The binder covers a surface of the ribonuclease VapC made of helices and loops, where hydrophobic side chains lie alongside acidic and basic ones. The binder is a nanobody, and both chains are numbered sequentially, without an antibody numbering scheme.

Target sequence: MRVILDTNVLLAALISPHGPPDMIYRAWRAARFELLTSAAQLDELRRVSRYPKLKTLLPAHRIGAMVNNMQRTIVLDVLPPLPEGVEANDPNDAFLLAMAMTGDADYLVTGDRRAGLLQRGHVGRTRIVTPAKFCAEAL

Starting nanobody: EVQLVESGGGLVQAGGSLRLSCVASGINLSSSLTAWYRQPPGNERDWVATIVDDVTAYADSVKGRFTVSRDNAKNTLYLQMNSLEPEDTATYYCWDLRKDIWGQGTLVTVSS

Folding the sequences together gives this model.
């Protein structure tokens, strides 16, 4: 089972223990599923680790450990642009859809309950679900 | 153009309450990590509270007194501040991670 985690889900896992995002990250670390990431997502996380504004909330060593763990999973090097007919109102949504289509993911997990991703429901074979729903049905 | 505009600051007596708002345009707050910071007079800007999706976190100095929330339909970030103390006096800023932008700030003054 191949799963994409929205960057916000990864950040939420580091911020708040014991919630669904943290449970999903721990399930991945226990080899319950394969995580798909991309060079672009890893670079975004590295940039976040260098923001002085976040030092108290997200210490750089915690983000660094997450990136190191994710580098050893399936890393998509090239993300082609979305095909015509696949639209996203938000560049982050476009990025996640591109990862899902390129990696042939089973799940895309996002916490944004109002965003167009969850309303879309799926892209190709990839199901788009909340962290809580992923925990309930896939773990 | 991307903008964050804070409002709701003012003068309040110790023990009082205020609700700050941060209205965003040109970005969707629901898809980003957003935060409140404050800059006390003569001091550096300090982290206060963060929200990402359904997850919130608070600085120890405000935990239990302040609540961060978001209204996605209004694209607005809120900070409810209760049991205000003189040390809460500061200019309050909202911040968005994805665009790395600040608002202009709203001044909160807590009198003893």
């Amino acid at each position: 089972m191949r799963v994409i985690l929205d960057t916000n889900v990864l950040l939420a896992a580091l911020i708040s223990p014991h919630g669904p995002p943290d449970m999903i990250y721990r399930a991945w670390r226990a080899a319950r599923f394969e995580l798909l990431t991309s060079a672009a997502q890893l670079d975004e996380l590295r940039r976040v680790s260098r923001y002085p504004k976040l030092k108290t909330l997200l210490p750089a060593h915690r983000i660094g450990a997450m990136v190191n763990n994710m580098q050893r999973t399936i890393v998509l090097d090239v993300l082609p642009p979305l095909p015509e007919g696949v639209e996203a109102n938000d560049p982050n949504d476009a990025f996640l859809l591109a990862m899902a289509m390129t990696g042939d993911a089973d799940y895309l997990v996002t916490g944004d309950r109002r965003a167009g991703l969850l309303q879309r429901g799926h892209v190709g074979r990839t199901r788009i679900v909340t962290p809580a729903k992923f925990c309930a049905e896939a773990l | 153009e991307v903008q964050l505009v804070e409002s709701g600051g003012g003068l309040v007596q110790a023990g009082g309450s205020l609700r700050l708002s941060c209205v965003a345009s040109g970005i969707n707050l629901s898809s980003s990590l957003t935060a409140w910071y404050r800059q006390p007079p003569g001091n550096e800007r300090d982290w206060v509270a963060t929200i990402v999706d359904d997850v919130t976190a608070y600085a120890d100095s405000v935990k239990g007194r302040f609540t961060v929330s978001r209204d996605n339909a209004k694209n607005t970030l809120y900070l409810q501040m209760n049991s205000l103390e003189p040390e809460d006096t500061a200019t309050y800023y909202c911040w968005d991670l994805r665009k790395d932008i600040w608002g202009q700030g709203t001044l909160v003054t807590v009198s003893s």

All structures and binding changes described here are computed predictions, not experimental observations. Each round mutates the template, the best design so far, and is compared with it.

## Round 1: binder positions 30 and 100

With isoleucine in place of Ser30 and glycine in place of Asp100, predicted binding is far weaker than for the starting design. In CDR1, Ser30 hydrogen-bonds to the target's Asp112 and Arg114, whereas isoleucine only rests against Arg113 and Arg114. In CDR3, glycine forfeits the salt bridge to the target's Lys53. New contacts elsewhere evidently do not compensate, and neither mutation can be blamed individually.

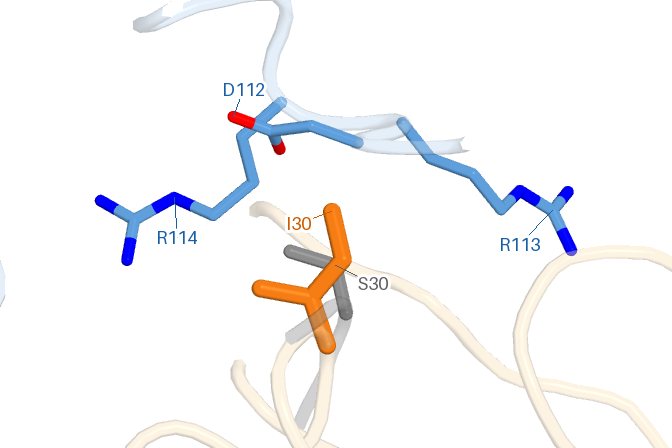
Isoleucine in place of Ser30 near Asp112, Arg113 and Arg114, with the old side chain gray, the new one orange and target residues blue. Only one of the repeated predictions is pictured each time, with dashes for its possible hydrogen bonds; only those that persist from model to model count as bonds in the text.

## Round 2: binder position 53

Between glycine in place of Asp53 and the template, the predicted advantage lies with the template. This CDR2 aspartate sits against the target's Gly111, while glycine makes no lasting contact. Removing the side chain may leave a gap or make the loop too flexible.

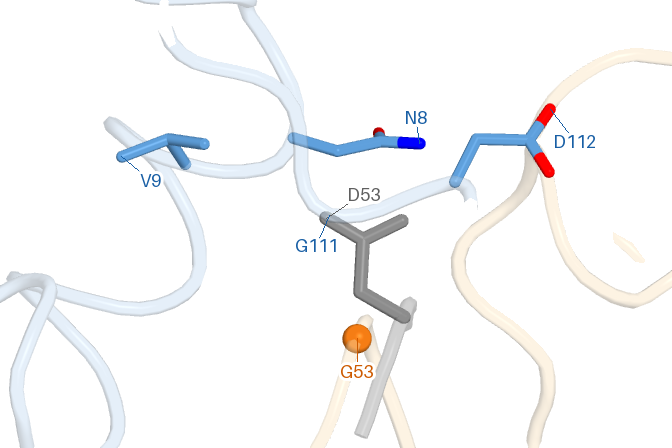
Glycine in place of Asp53, with the target's Asn8, Val9, Gly111 and Asp112.

## Round 3: binder positions 30 and 97

The variant with glycine in place of Ser30 and isoleucine in place of Leu97 is predicted to bind more tightly, and becomes the template. Gly30 gives up the serine's hydrogen bonds and only grazes the target. In CDR3, Ile97 keeps contact with the target's Tyr51 but exchanges Val48 for Leu54. The binder's Arg98 leaves Asn92 and gains contacts with Thr7 and Asn8, while the binder's Glu44 pairs with the target's Lys53. This round cannot apportion the credit.

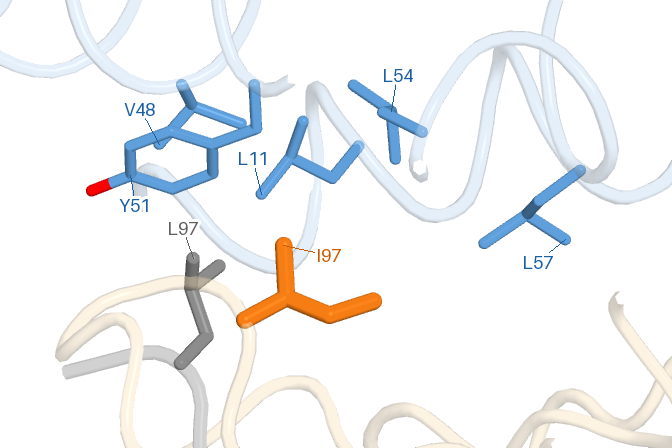
Isoleucine in place of Leu97, with the target's Leu11, Val48, Tyr51, Leu54 and Leu57.

## Round 4: binder position 31

The computed outcome of asparagine in place of Ser31 is a loss of binding. This CDR1 position keeps its backbone hydrogen bond to the target's Asn8 and adds a bond to Asp90, so the contacts do not explain the decline.

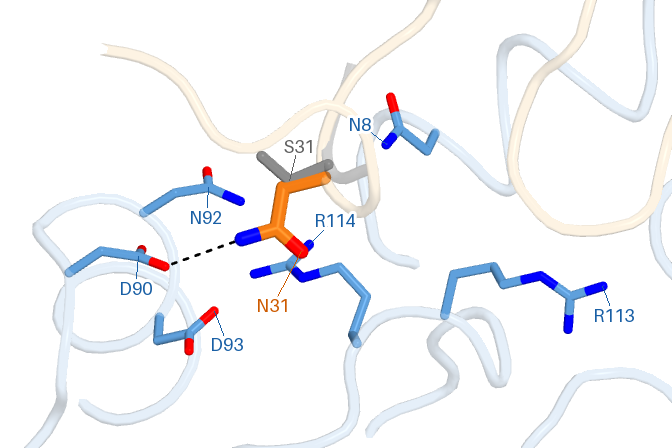
Asparagine in place of Ser31, with the target's Asn8, Asp90, Asn92 and Arg114.

## Round 5: binder position 98

For isoleucine in place of Arg98, predicted binding gets much worse. The arginine lies along the target's Thr7 and Leu11, hydrogen-bonds to Asn8 and Arg47, and forms a salt bridge with the target's Glu44. Isoleucine manages only a backbone hydrogen bond to Tyr51, presumably because it lacks both reach and charge.

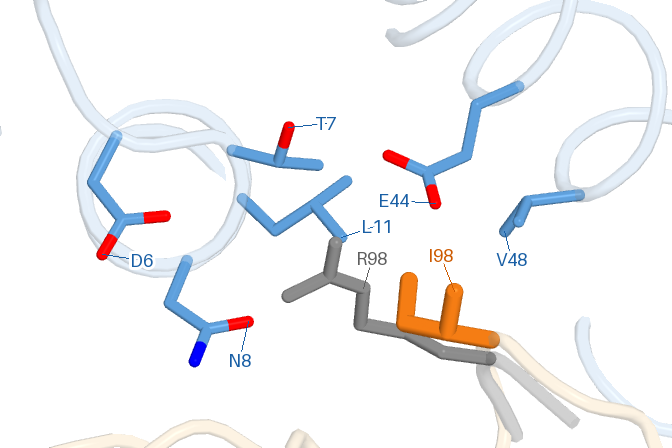
Isoleucine in place of Arg98, with the target's Thr7, Asn8, Leu11 and Glu44.

## Round 6: binder position 53

Putting glycine in place of Asp53, this time in the newer template, greatly loosens the predicted grip. The aspartate still meets the target's Gly111, but the variant cannot be positioned reliably. Both backgrounds thus favor keeping this side chain.

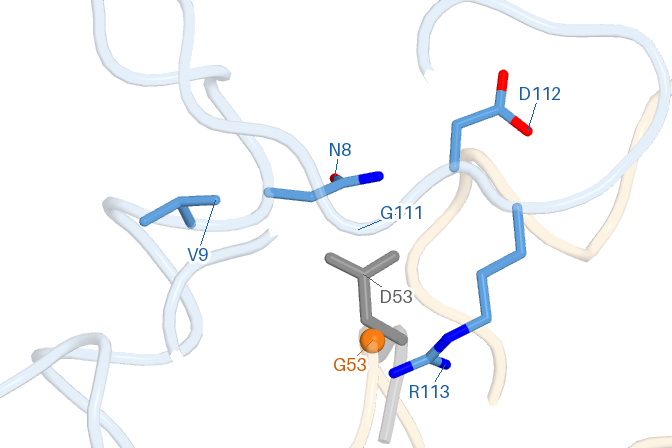
Glycine in place of Asp53, with the target's Asn8, Gly111, Asp112 and Arg113.

## Round 7: binder position 100

With asparagine in place of Asp100, modelled binding is stronger, and the mutation joins the template. By this stage the aspartate lies against the target's Tyr51, with no salt bridge to Lys53, and asparagine makes the same contact. One possible explanation for the gain is that a neutral amide is easier to shield from water than an unpaired charge.

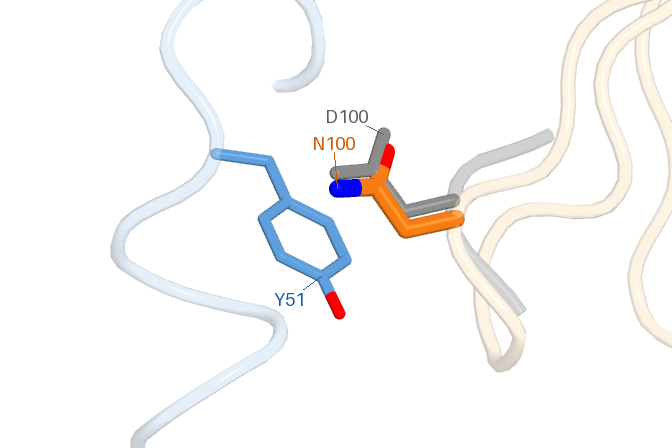
Asparagine in place of Asp100, beside the target's Tyr51.

## Round 8: binder positions 30 and 53

Against arginine in place of Gly30 together with histidine in place of Asp53, the template holds a large predicted advantage. Arg30 forms salt bridges with the target's Asp93 and Asp112, and His53 touches Asn8 and Val9 as well as Gly111. The binder's Asn28, however, loses its hydrogen bond to Arg114. Either larger residue might be displacing the loops.

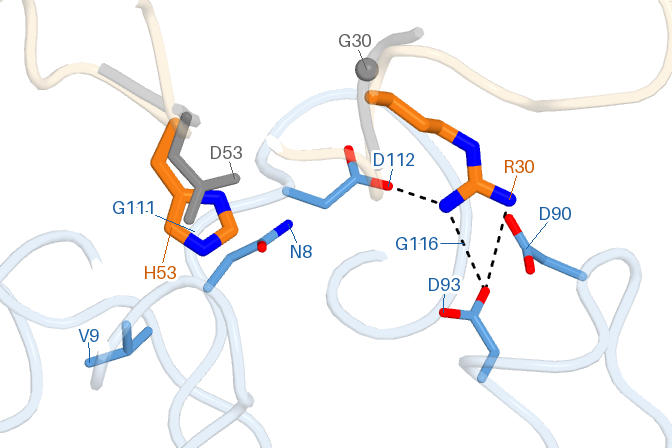
Histidine in place of Asp53 and arginine in place of Gly30, with the target's Asn8, Val9, Asp93, Gly111 and Asp112.

## Round 9: binder position 100

The variant with isoleucine in place of Asn100 is expected to bind far more loosely. Asparagine rests on the target's Tyr51, whereas the variant has no trustworthy placement from which to read contacts. Lack of charge is apparently not enough here.

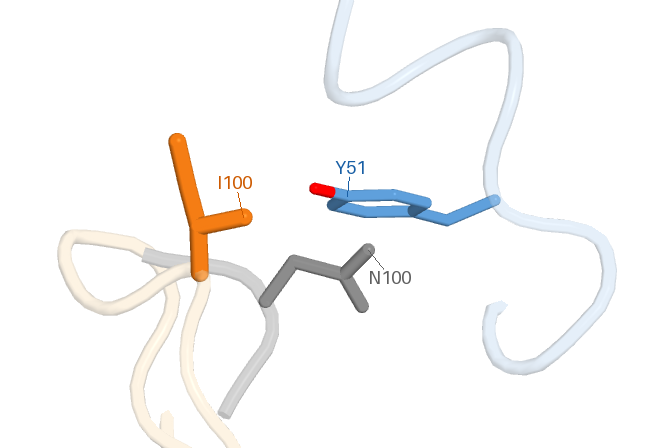
Isoleucine in place of Asn100, beside the target's Tyr51.

## Round 10: binder position 100

The predicted outcome of tryptophan in place of Asn100 is a large loss of binding. An aromatic ring could in principle stack on the target's Tyr51, but the binding arrangement is again uncertain. Together, these rounds suggest that the position suits a small, polar, neutral side chain.

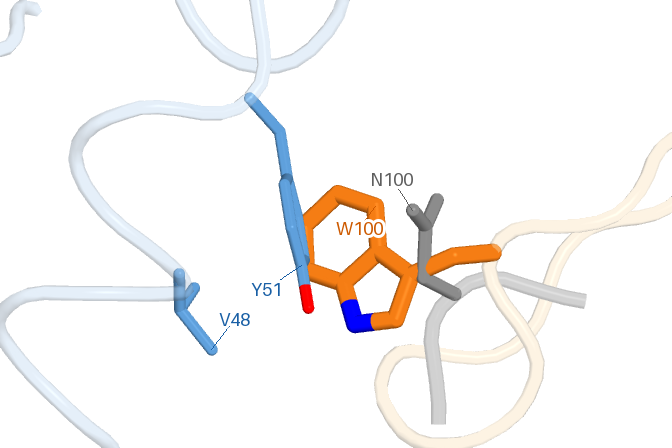
Tryptophan in place of Asn100, overlaid on the template's pose near the target's Val48 and Tyr51.

## Round 11: binder position 33

For methionine in place of Leu33, computed binding gets better, and the mutation is carried forward. This CDR1 residue retains the target's Leu11 and Ile15 and now reaches Leu57, while the binder's Val52 and Val55 gain contact with Ile15. The longer, flexible side chain probably fills this hydrophobic patch more completely.

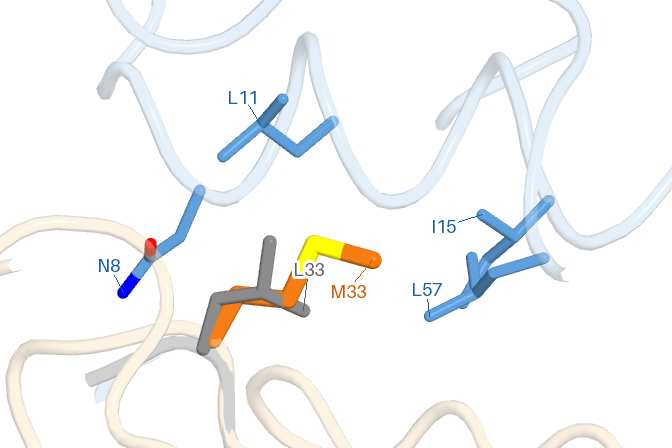
Methionine in place of Leu33, with the target's Asn8, Leu11, Ile15 and Leu57.

## Round 12: binder positions 54 and 98

Introducing asparagine in place of Asp54 and serine in place of Arg98 sharply loosens the predicted grip. In the template, Asp54 of CDR2 pairs with the target's Arg113, and Arg98 with the target's Glu44. Neither replacement can form a salt bridge, and the variant's placement is unreliable. Round 5 suggests that losing the arginine could suffice, so the effect of Asn54 remains unknown.

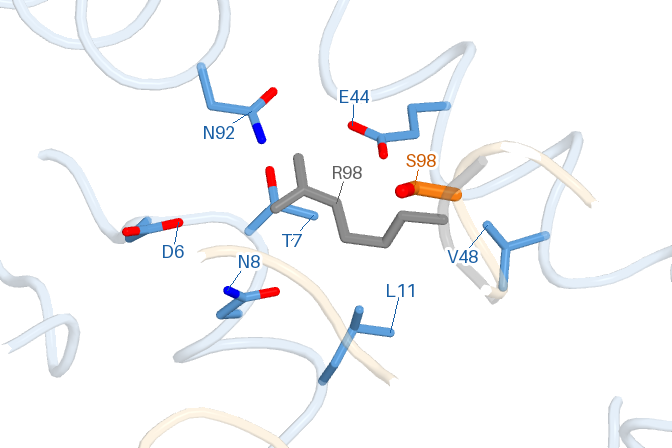
Serine in place of Arg98, overlaid on the template's pose near the target's Thr7, Asn8, Leu11 and Glu44.

## Round 13: binder position 50

With tyrosine in place of Thr50, predicted binding is much weaker. The CDR2 threonine touches the target's Leu57, and tyrosine adds Leu54. Yet the binder's Met33 loses Leu57 and its Ile97 loses Leu54, which suggests that the ring crowds out well-fitted neighbors.

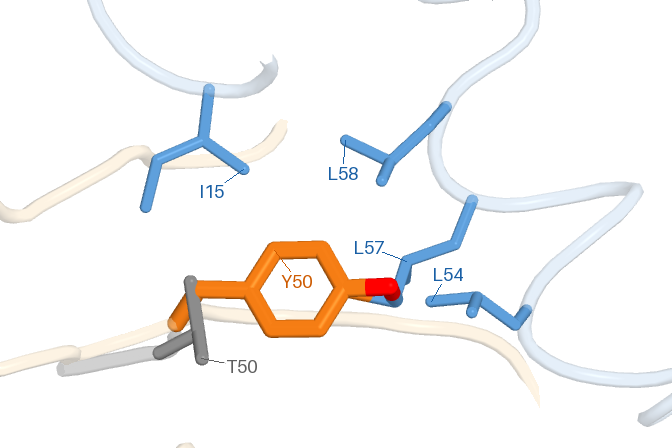
Tyrosine in place of Thr50, with the target's Ile15, Leu54, Leu57 and Leu58.

## Round 14: binder positions 30 and 52

Compared with arginine in place of Gly30 plus alanine in place of Val52, the template has the predicted advantage. Arg30 pairs with the target's Asp90, but Ala52 in CDR2 only brushes Ile15, where valine also covers Asn8 and Ala12. Although the binder's Tyr37 gains a hydrogen bond to Thr56, its links from Asn28 to Arg114, Asp54 to Arg113 and Ile97 to Leu54 disappear. Either mutation could be responsible.

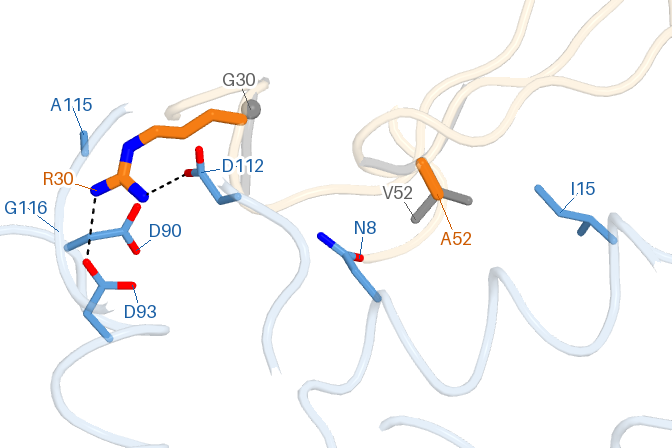
Arginine in place of Gly30 and alanine in place of Val52, with the target's Asn8, Ile15, Asp90 and Asp112.

## Round 15: binder position 53

The variant with tryptophan in place of Asp53 is predicted to bind far less tightly. The ring extends beyond the target's Gly111 to Asp6, Asn8, Val9, Thr110 and Asp112. Despite new hydrogen bonds elsewhere, the binder's Met33 loses Leu57 and its Val52 loses Ala12 and Ile15. Since glycine also fares poorly, aspartate's intermediate size or its charge may be what suits this site.

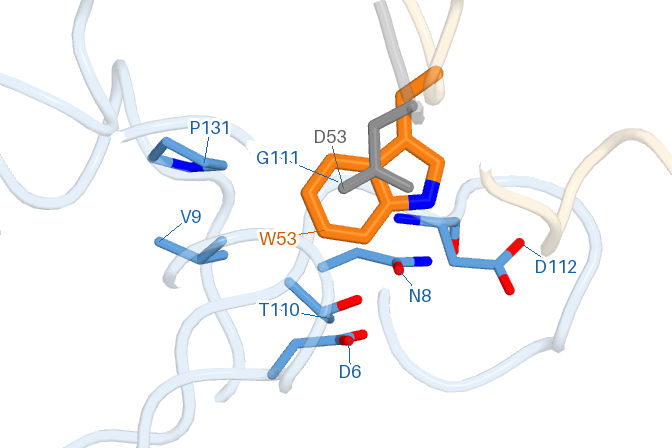
Tryptophan in place of Asp53, with the target's Asp6, Asn8, Val9, Thr110, Gly111 and Asp112.

## Round 16: binder position 97

The modelled outcome of leucine in place of Ile97 is a loss of binding. Leucine keeps the target's Leu54 and adds Val48, but the binder's Trp95 loses Lys53 and its Arg98 loses Leu11. This lone reversal suggests that isoleucine's shape helps seat its CDR3 neighbors and contributes to the gain in round 3.

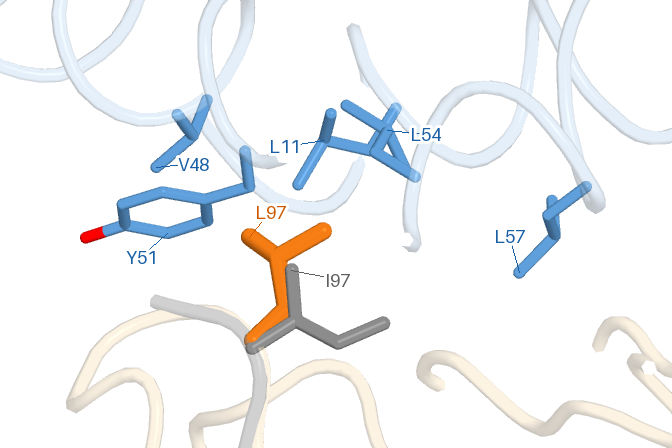
Leucine in place of Ile97, with the target's Leu11, Val48, Tyr51, Leu54 and Leu57.

## What the target asks of a binder

The best design is the template from round 11, carrying Gly30, Met33, Ile97 and Asn100. It is predicted to bind far better than the starting nanobody, and its interface is modelled with confidence.

Final nanobody: EVQLVESGGGLVQAGGSLRLSCVASGINLGSSMTAWYRQPPGNERDWVATIVDDVTAYADSVKGRFTVSRDNAKNTLYLQMNSLEPEDTATYYCWDIRKNIWGQGTLVTVSS

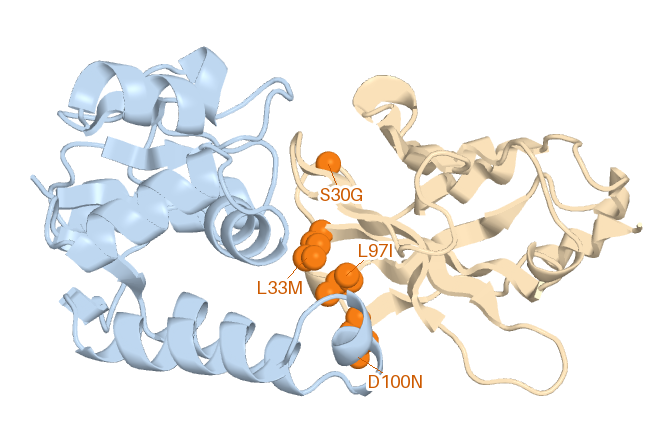
The final complex, with the target pale blue, the binder pale orange and side chains that differ from the start as orange spheres.

The predictions favor closely fitted side chains over the target's hydrophobic patch of Leu11, Ala12, Ile15, Leu54 and Leu57. On the binder, this means flexible methionine at 33, branched isoleucine at 97 and compact threonine at 50, accompanied by Val52 and Val55. The binder's Tyr37, Trp47, Trp95 and Trp102 add aromatic contacts along the target's stretch from Tyr51 to Leu57, although they remain untested.

Among the binder's polar positions, the predictions favor arginine at 98 reaching the target's Glu44, aspartate at 53 against Gly111, serine at 31 by Asn8 and neutral asparagine at 100 beside Tyr51. The binder's Asp54 and Asn28 engage Arg113 and Arg114, and glycine is accepted at 30, though none is tested alone.

The changes to avoid, on these predictions, are bulky rings at binder positions 50 and 53, hydrophobic residues at 100, and removal of the side chain at 53 or the arginine at 98. A new contact appears to offer little when it costs neighboring residues their own.